The target is single-stranded DNA-binding protein.

Target sequence: MNKVILVGRLAQDPEVRYTQTGKAVASFNLAVNRYVSQGQQQTDFIPIVAWERLAETCGNNLTKGQRILVEGRLQIRSYETADGQKRRVAEVVALSIEFLERKQTAAAGGGSGSSFDVSSIGSDVFPPEEEIPF

Starting minibinder sequence: SYREPYREMKDISRRMLREARNPEARAYLRRLLARVEEAERRGGEEGPEAFAALNNALILYEILYQ

All structures and outcomes here are computed rather than measured, so real binding may differ.

## Candidate 1: Ile63→Gln

Ile63, on the binder's third helix, rests against the target's Val25, Val49, Trp51 and Arg77. The substitution Ile63→Gln comes out far behind in the prediction, and the starting design remains the baseline, the design to which the next substitution is made.

No reliable bound arrangement emerges for this candidate. The valines and tryptophan form a hydrophobic patch on the target's strands, and the polar amide of glutamine would probably give up water there without finding hydrogen-bond partners in return.

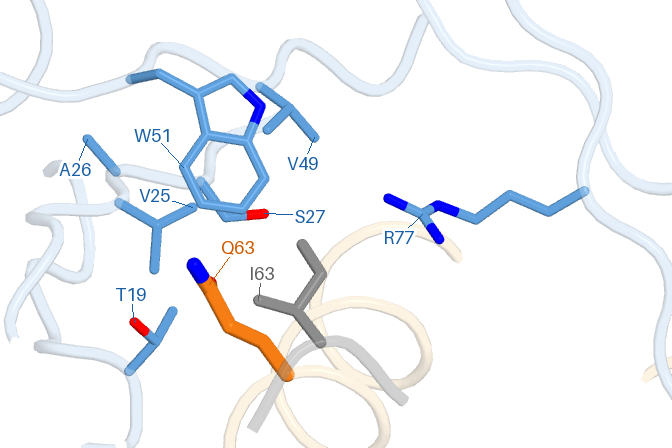
Ile63→Gln overlaid on the baseline pose near target Val25, Val49, Trp51 and Arg77, with the old side chain gray, the new one orange and target residues blue. Dashes in these pictures mark polar contacts in a single prediction; some don't hold up in repeat predictions, and the text doesn't count them.

## Candidate 2: Ala52→Lys + Asn55→Phe

Both positions lie on helix 3. Ala52 sits against target Phe45 and shares a backbone hydrogen bond with target Asn29, while Asn55 only grazes target Pro47 and Val89. In the prediction, the pair comes out far behind and is dropped.

The binder no longer has a convincing placement. Both new side chains are larger, and either could hold the helix away from the target, but their effects cannot be separated.

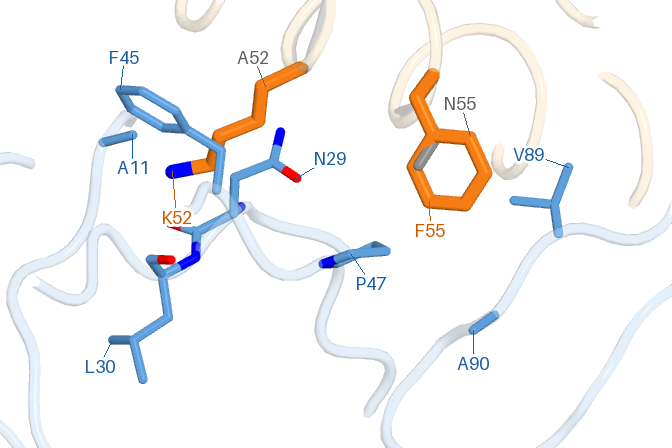
Ala52→Lys + Asn55→Phe overlaid on the baseline pose near target Asn29, Phe45, Pro47 and Val89.

## Candidate 3: Leu60→Met

Leu60, also on helix 3, touches target Glu15 and Ser27. With methionine here, the design comes out far ahead in the prediction and becomes the baseline.

Met60 keeps the Glu15 contact and reaches target Arg17 and Val25 in place of Ser27. Its unbranched, flexible chain probably fits across these strands better than the forked end of leucine. Other contacts shift too: binder Leu58 gains target Tyr79, for example, while binder Met9 leaves target Val89.

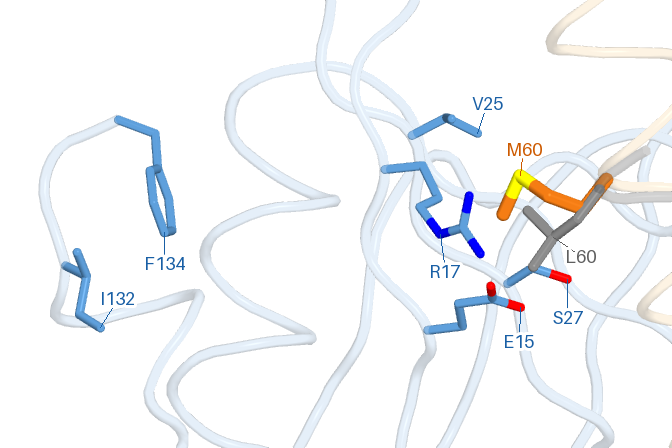
Leu60→Met with target Glu15, Arg17, Val25 and Ser27.

## Candidate 4: Ile59→Val

Binder Ile59 lies against target Pro47 and Glu91, and valine shortens it by one carbon. This candidate comes out behind in the prediction, so isoleucine stays.

Val59 loses both partners and touches target Arg77 instead. Binder Asn56 gains a hydrogen bond to target Asn29, and binder Glu62 a salt bridge to Arg77, but these evidently do not compensate. The extra reach of isoleucine seems to matter for covering Pro47.

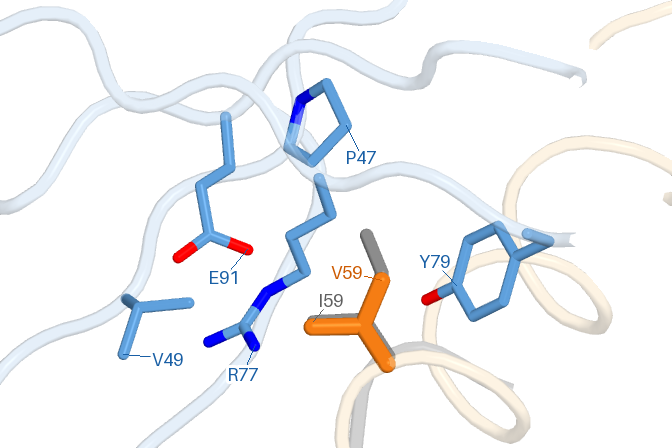
Ile59→Val with target Pro47, Arg77 and Glu91.

## Candidate 5: Met60→Arg

Binder Met60 spans target Glu15, Arg17 and Val25. Replacing it with arginine gives a design that comes out far behind in the prediction, and methionine is retained.

The modelled complex is too uncertain to assign contacts. Although arginine could in principle pair with Glu15, it would also bring a bulky positive group beside Arg17 and the nonpolar Val25. A long side chain apparently suits this site only if it is also slim and uncharged.

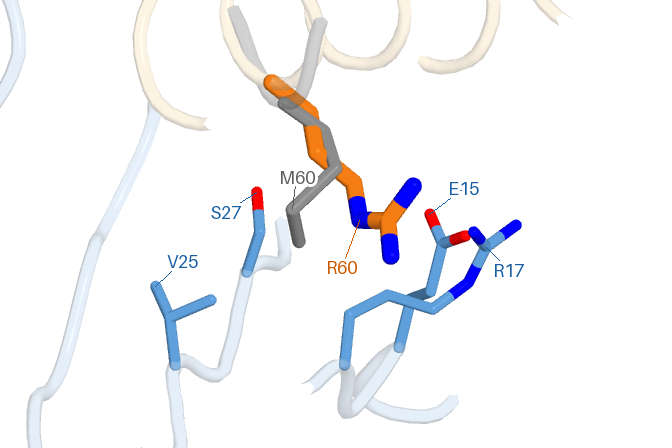
Met60→Arg overlaid on the baseline pose near target Glu15, Arg17, Val25 and Ser27.

## Candidate 6: Ala52→Val + Met60→Ile

In the baseline, binder Ala52 meets target Asn29 and Phe45, and binder Met60 meets target Glu15, Arg17 and Val25. The double substitution comes out far behind in the prediction and is discarded.

Again, no dependable binding position is found. Valine and isoleucine both branch at the β-carbon, which crowds the backbone and is less favorable in a helix. Lost reach at position 60 or added bulk at 52 could also be responsible.

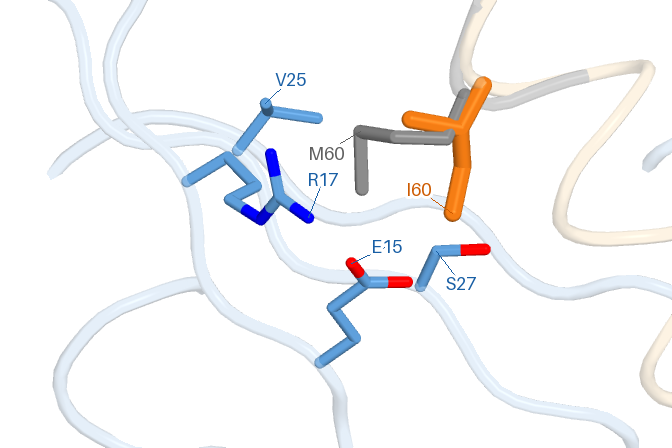
Met60→Ile overlaid on the baseline pose near target Glu15, Arg17, Val25 and Ser27.

## Candidate 7: Glu62→Met

Glu62, near the end of helix 3, leans on target Tyr79. The methionine version comes out ahead in the prediction and is carried forward.

Met62 touches the same tyrosine, and a nonpolar, sulfur-containing chain is plausibly a better neighbor for an aromatic ring than a carboxylate is. The interface also rearranges, which may contribute. Binder Tyr28 gains a hydrogen bond to target Glu15 and a contact with target Arg17, while binder Met16 and Leu58 move off Tyr79.

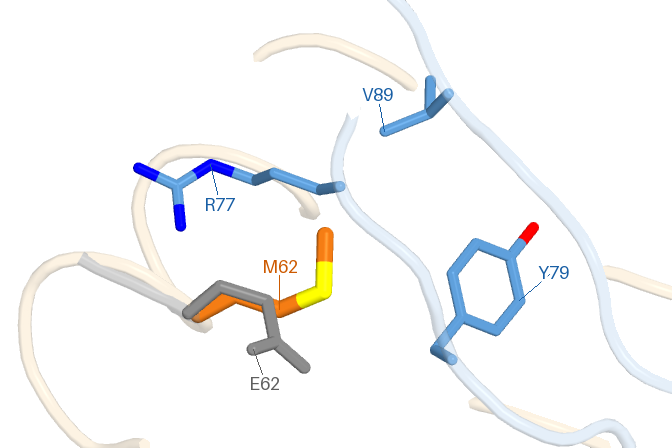
Glu62→Met with target Arg77, Tyr79 and Val89.

## Candidate 8: Lys10→Arg

Lys10 lies on the binder's first helix and has no consistent partner on the target. Arginine preserves its positive charge. In the prediction this candidate comes out ahead, making it the new baseline.

Arg10 has no consistent target partner either, so the contacts do not explain the gain.

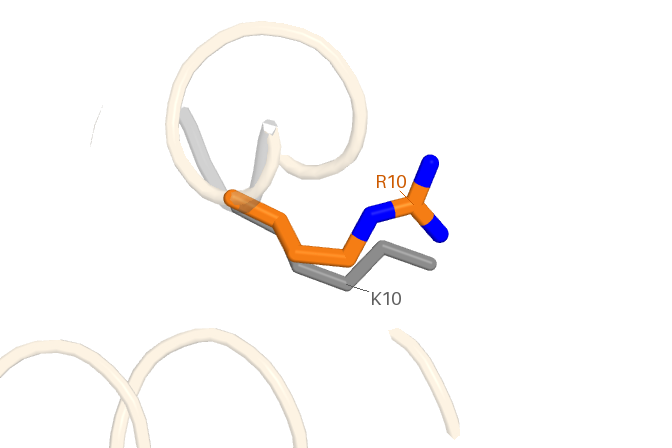
Lys10→Arg, with no target residue close enough to be drawn.

## Candidate 9: Ala53→His

Ala53, on helix 3, touches Gln12 in a target loop. With histidine in its place, the design comes out behind in the prediction, and the baseline is unchanged.

His53 keeps the Gln12 contact and adds a hydrogen bond to the backbone of target Ala11, while binder Tyr28 stops packing against target Glu15. The rigid ring may fit awkwardly beside the loop, though the cause is unclear. An added hydrogen bond does not guarantee a better design.

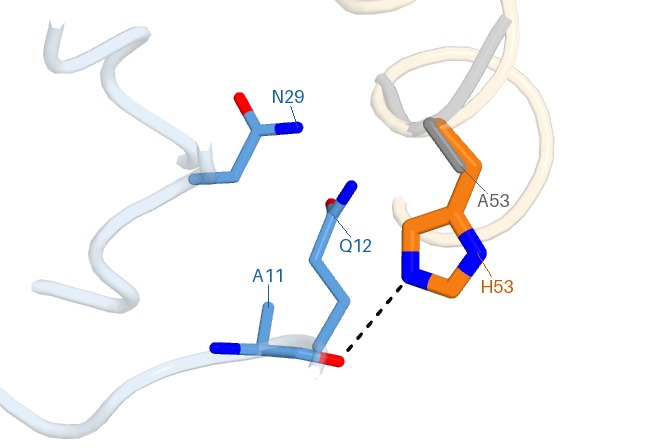
Ala53→His with target Ala11, Gln12 and Asn29.

## Candidate 10: Asn55→Leu

Binder Asn55 makes only glancing contact with target Pro47 and Val89. Leucine offers a nonpolar side chain of similar size. The candidate comes out about level in the prediction and is not adopted.

Leu55 settles against Val89, and binder Glu8 picks up target Thr81. Position 55 appears to lie at the margin of the interface, where this modest extra packing brings little benefit.

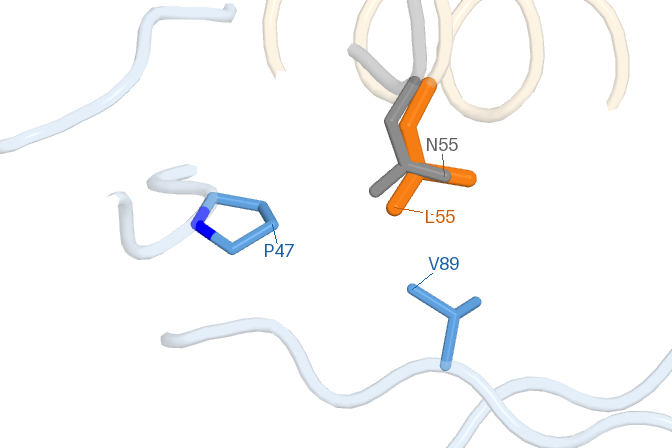
Asn55→Leu with target Pro47 and Val89.

## Candidate 11: Ile63→Leu

Binder Ile63 contacts target Val25, Val49, Trp51 and Arg77. Leucine has the same atoms but branches one carbon farther from the backbone. It comes out far behind in the prediction, so Ile63 remains.

Leu63 holds on to Val49 and Trp51 but loses Val25 and Arg77, and binder Tyr28 no longer packs against target Glu15. Together with the glutamine result, this suggests that the patch needs the particular shape of isoleucine as well as its hydrophobicity.

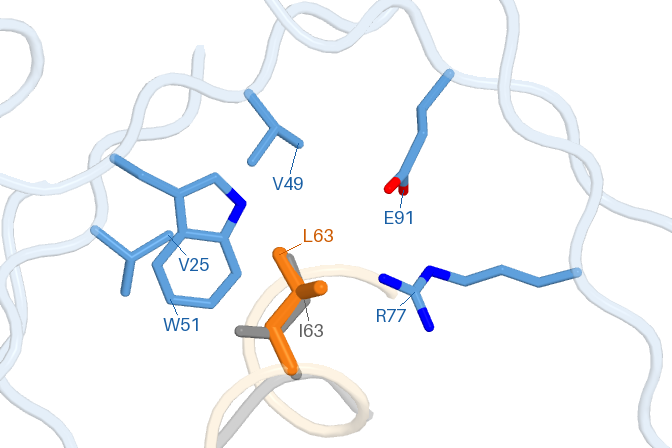
Ile63→Leu with target Val25, Val49, Trp51 and Arg77.

## Candidate 12: Leu64→His

Binder Leu64 lies against Arg17 and Thr19 on a target strand. When it becomes histidine, the design comes out far behind in the prediction, and leucine is kept.

The binder's position on the target becomes uncertain. Leucine probably covers the nonpolar portions of the arginine and threonine side chains, a role that a flat, polar imidazole ring would fill poorly.

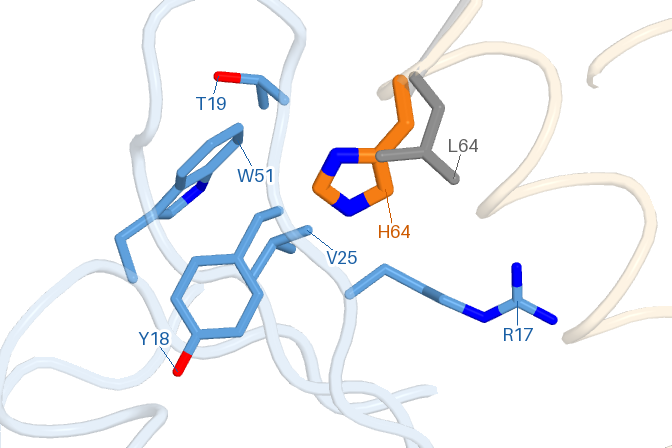
Leu64→His overlaid on the baseline pose near target Arg17, Thr19, Val25 and Trp51.

## Candidate 13: Tyr28→Phe + Tyr65→His

Tyr28, on the binder's second helix, hydrogen-bonds to target Glu15 and touches both Glu15 and Arg17. Binder Tyr65 has no persistent target contact in this baseline. Together the substitutions come out behind in the prediction, and neither is kept.

Neither Phe28 nor His65 engages the target consistently, and binder Asn56 loses its hydrogen bond to target Ser27. Removing the hydroxyl that bonded to Glu15 is a plausible cause, but the change at position 65 may share the responsibility.

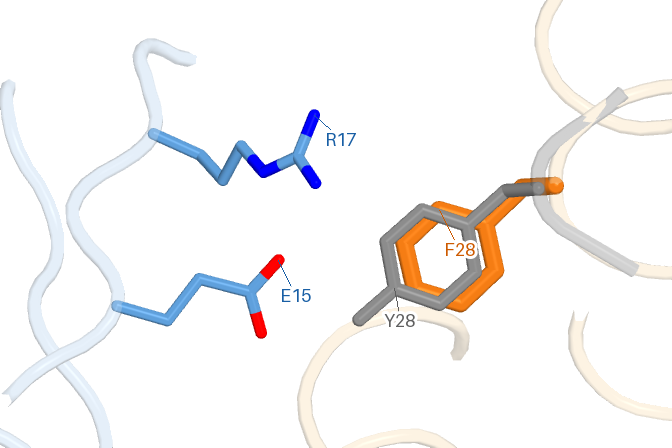
Tyr28→Phe with target Glu15 and Arg17.

## Candidate 14: Glu49→His

Glu49, early in helix 3, touches target Ala11 and Phe45 and forms a salt bridge with target Lys64. The histidine candidate comes out behind in the prediction, leaving the baseline as it is.

His49 stays on Phe45 and hydrogen-bonds to the backbone of Ala11, but the salt bridge is gone. A largely neutral ring is probably a poorer match than glutamate for the nearby lysine.

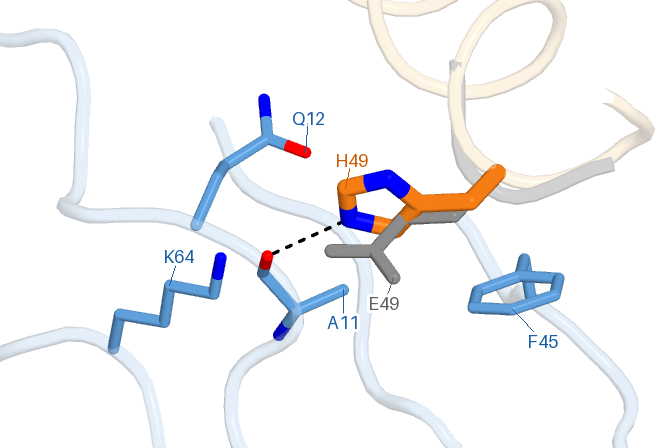
Glu49→His with target Ala11, Phe45 and Lys64.

## Candidate 15: Ala53→Arg + Asn56→Leu

Binder Ala53 touches target Gln12. One turn along the helix, Asn56 hydrogen-bonds to target Ser27, Asn29 and the backbone of Phe28, and it rests on target Phe28 and Pro47. This combination comes out ahead in the prediction, and both substitutions join the baseline.

Arg53 keeps Gln12 and hydrogen-bonds to the backbones of target Ala11 and Pro133, though it approaches the like charge of target Lys64. Leu56 trades the hydrogen bonds of asparagine for packing against Ser27, Phe28, Asn29 and Pro47. Binder Tyr28 loses target Glu15, and binder Glu49 loses its salt bridge, so neither interaction seems indispensable. The gain may reflect arginine reaching farther than histidine did, leucine covering the strands well, or both.

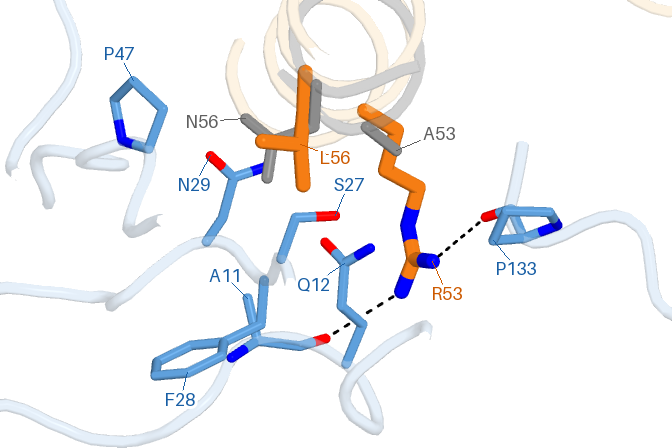
Ala53→Arg + Asn56→Leu with target Ala11, Gln12, Ser27, Phe28, Asn29, Pro47 and Pro133.

## Candidate 16: Ile12→Ala

Ile12, on helix 1, touches target Tyr79, and alanine removes most of its side chain. In the prediction the two versions come out roughly even, so isoleucine stays.

Ala12 still meets Tyr79, while binder Met16 gains that ring and binder Met62 gains target Arg77. Neighboring side chains may make up for the missing bulk.

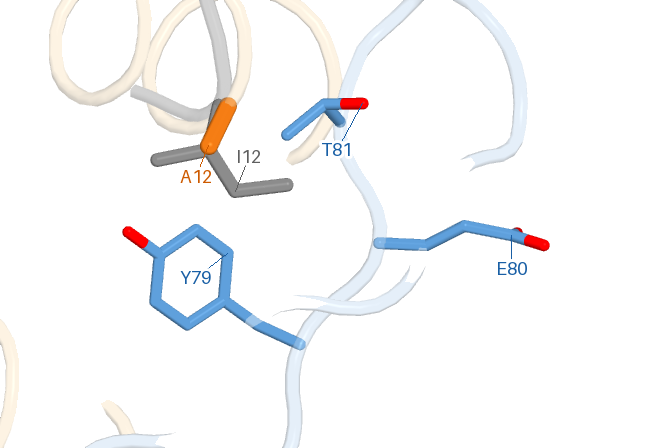
Ile12→Ala with target Tyr79, Glu80 and Thr81.

## The resulting design

The best design is candidate 15, which carries Lys10→Arg + Ala53→Arg + Asn56→Leu + Leu60→Met + Glu62→Met. It comes out far ahead of the starting design in the prediction, with a confidently modelled interface.

Final sequence: SYREPYREMRDISRRMLREARNPEARAYLRRLLARVEEAERRGGEEGPEAFARLNLALIMYMILYQ

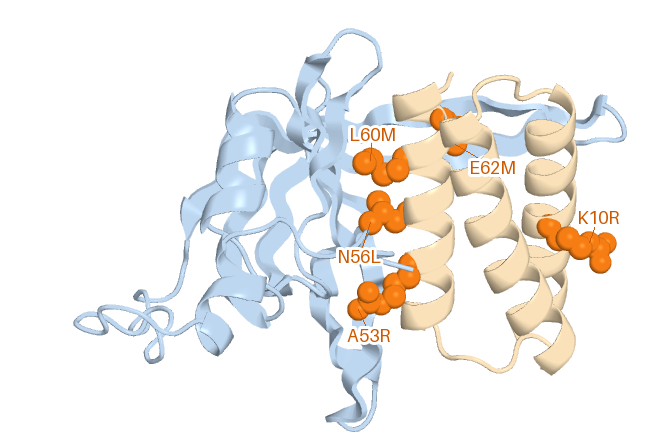
The final complex, with the target pale blue, the binder pale orange and side chains that differ from the start shown as orange spheres.

## What the target favors

The predictions favor a closely fitted, nonpolar face on helix 3, laid across the target's strands. The clearest preferences in the binder are isoleucine at 63 against target Val25, Val49 and Trp51, methionine at 60 over target Arg17 and Val25, and leucine at 64 beside target Arg17 and Thr19. Isoleucine at 59 covers target Pro47, and methionine at 62 suits target Tyr79.

Earlier in that helix, binder Arg53 and Leu56 are favored as a pair, and glutamate is preferred to histidine at 49. Alanine is the cautious choice at 52, although larger residues appear there only alongside other substitutions. Binder positions 12 and 55 tolerate alanine and leucine respectively, and arginine at 10 helps without an evident contact. In the final model, binder Glu8 and Arg15 form salt bridges with target Arg87 and Glu80, while helix 2 meets target Phe134, but the value of these contacts is not tested on its own.

The predictions argue against polar or charged replacements at binder positions 60, 63 and 64, against shortening Ile59, and against treating leucine and isoleucine as interchangeable at 63. On this surface, a well-fitting side chain appears to count for more than an extra hydrogen bond.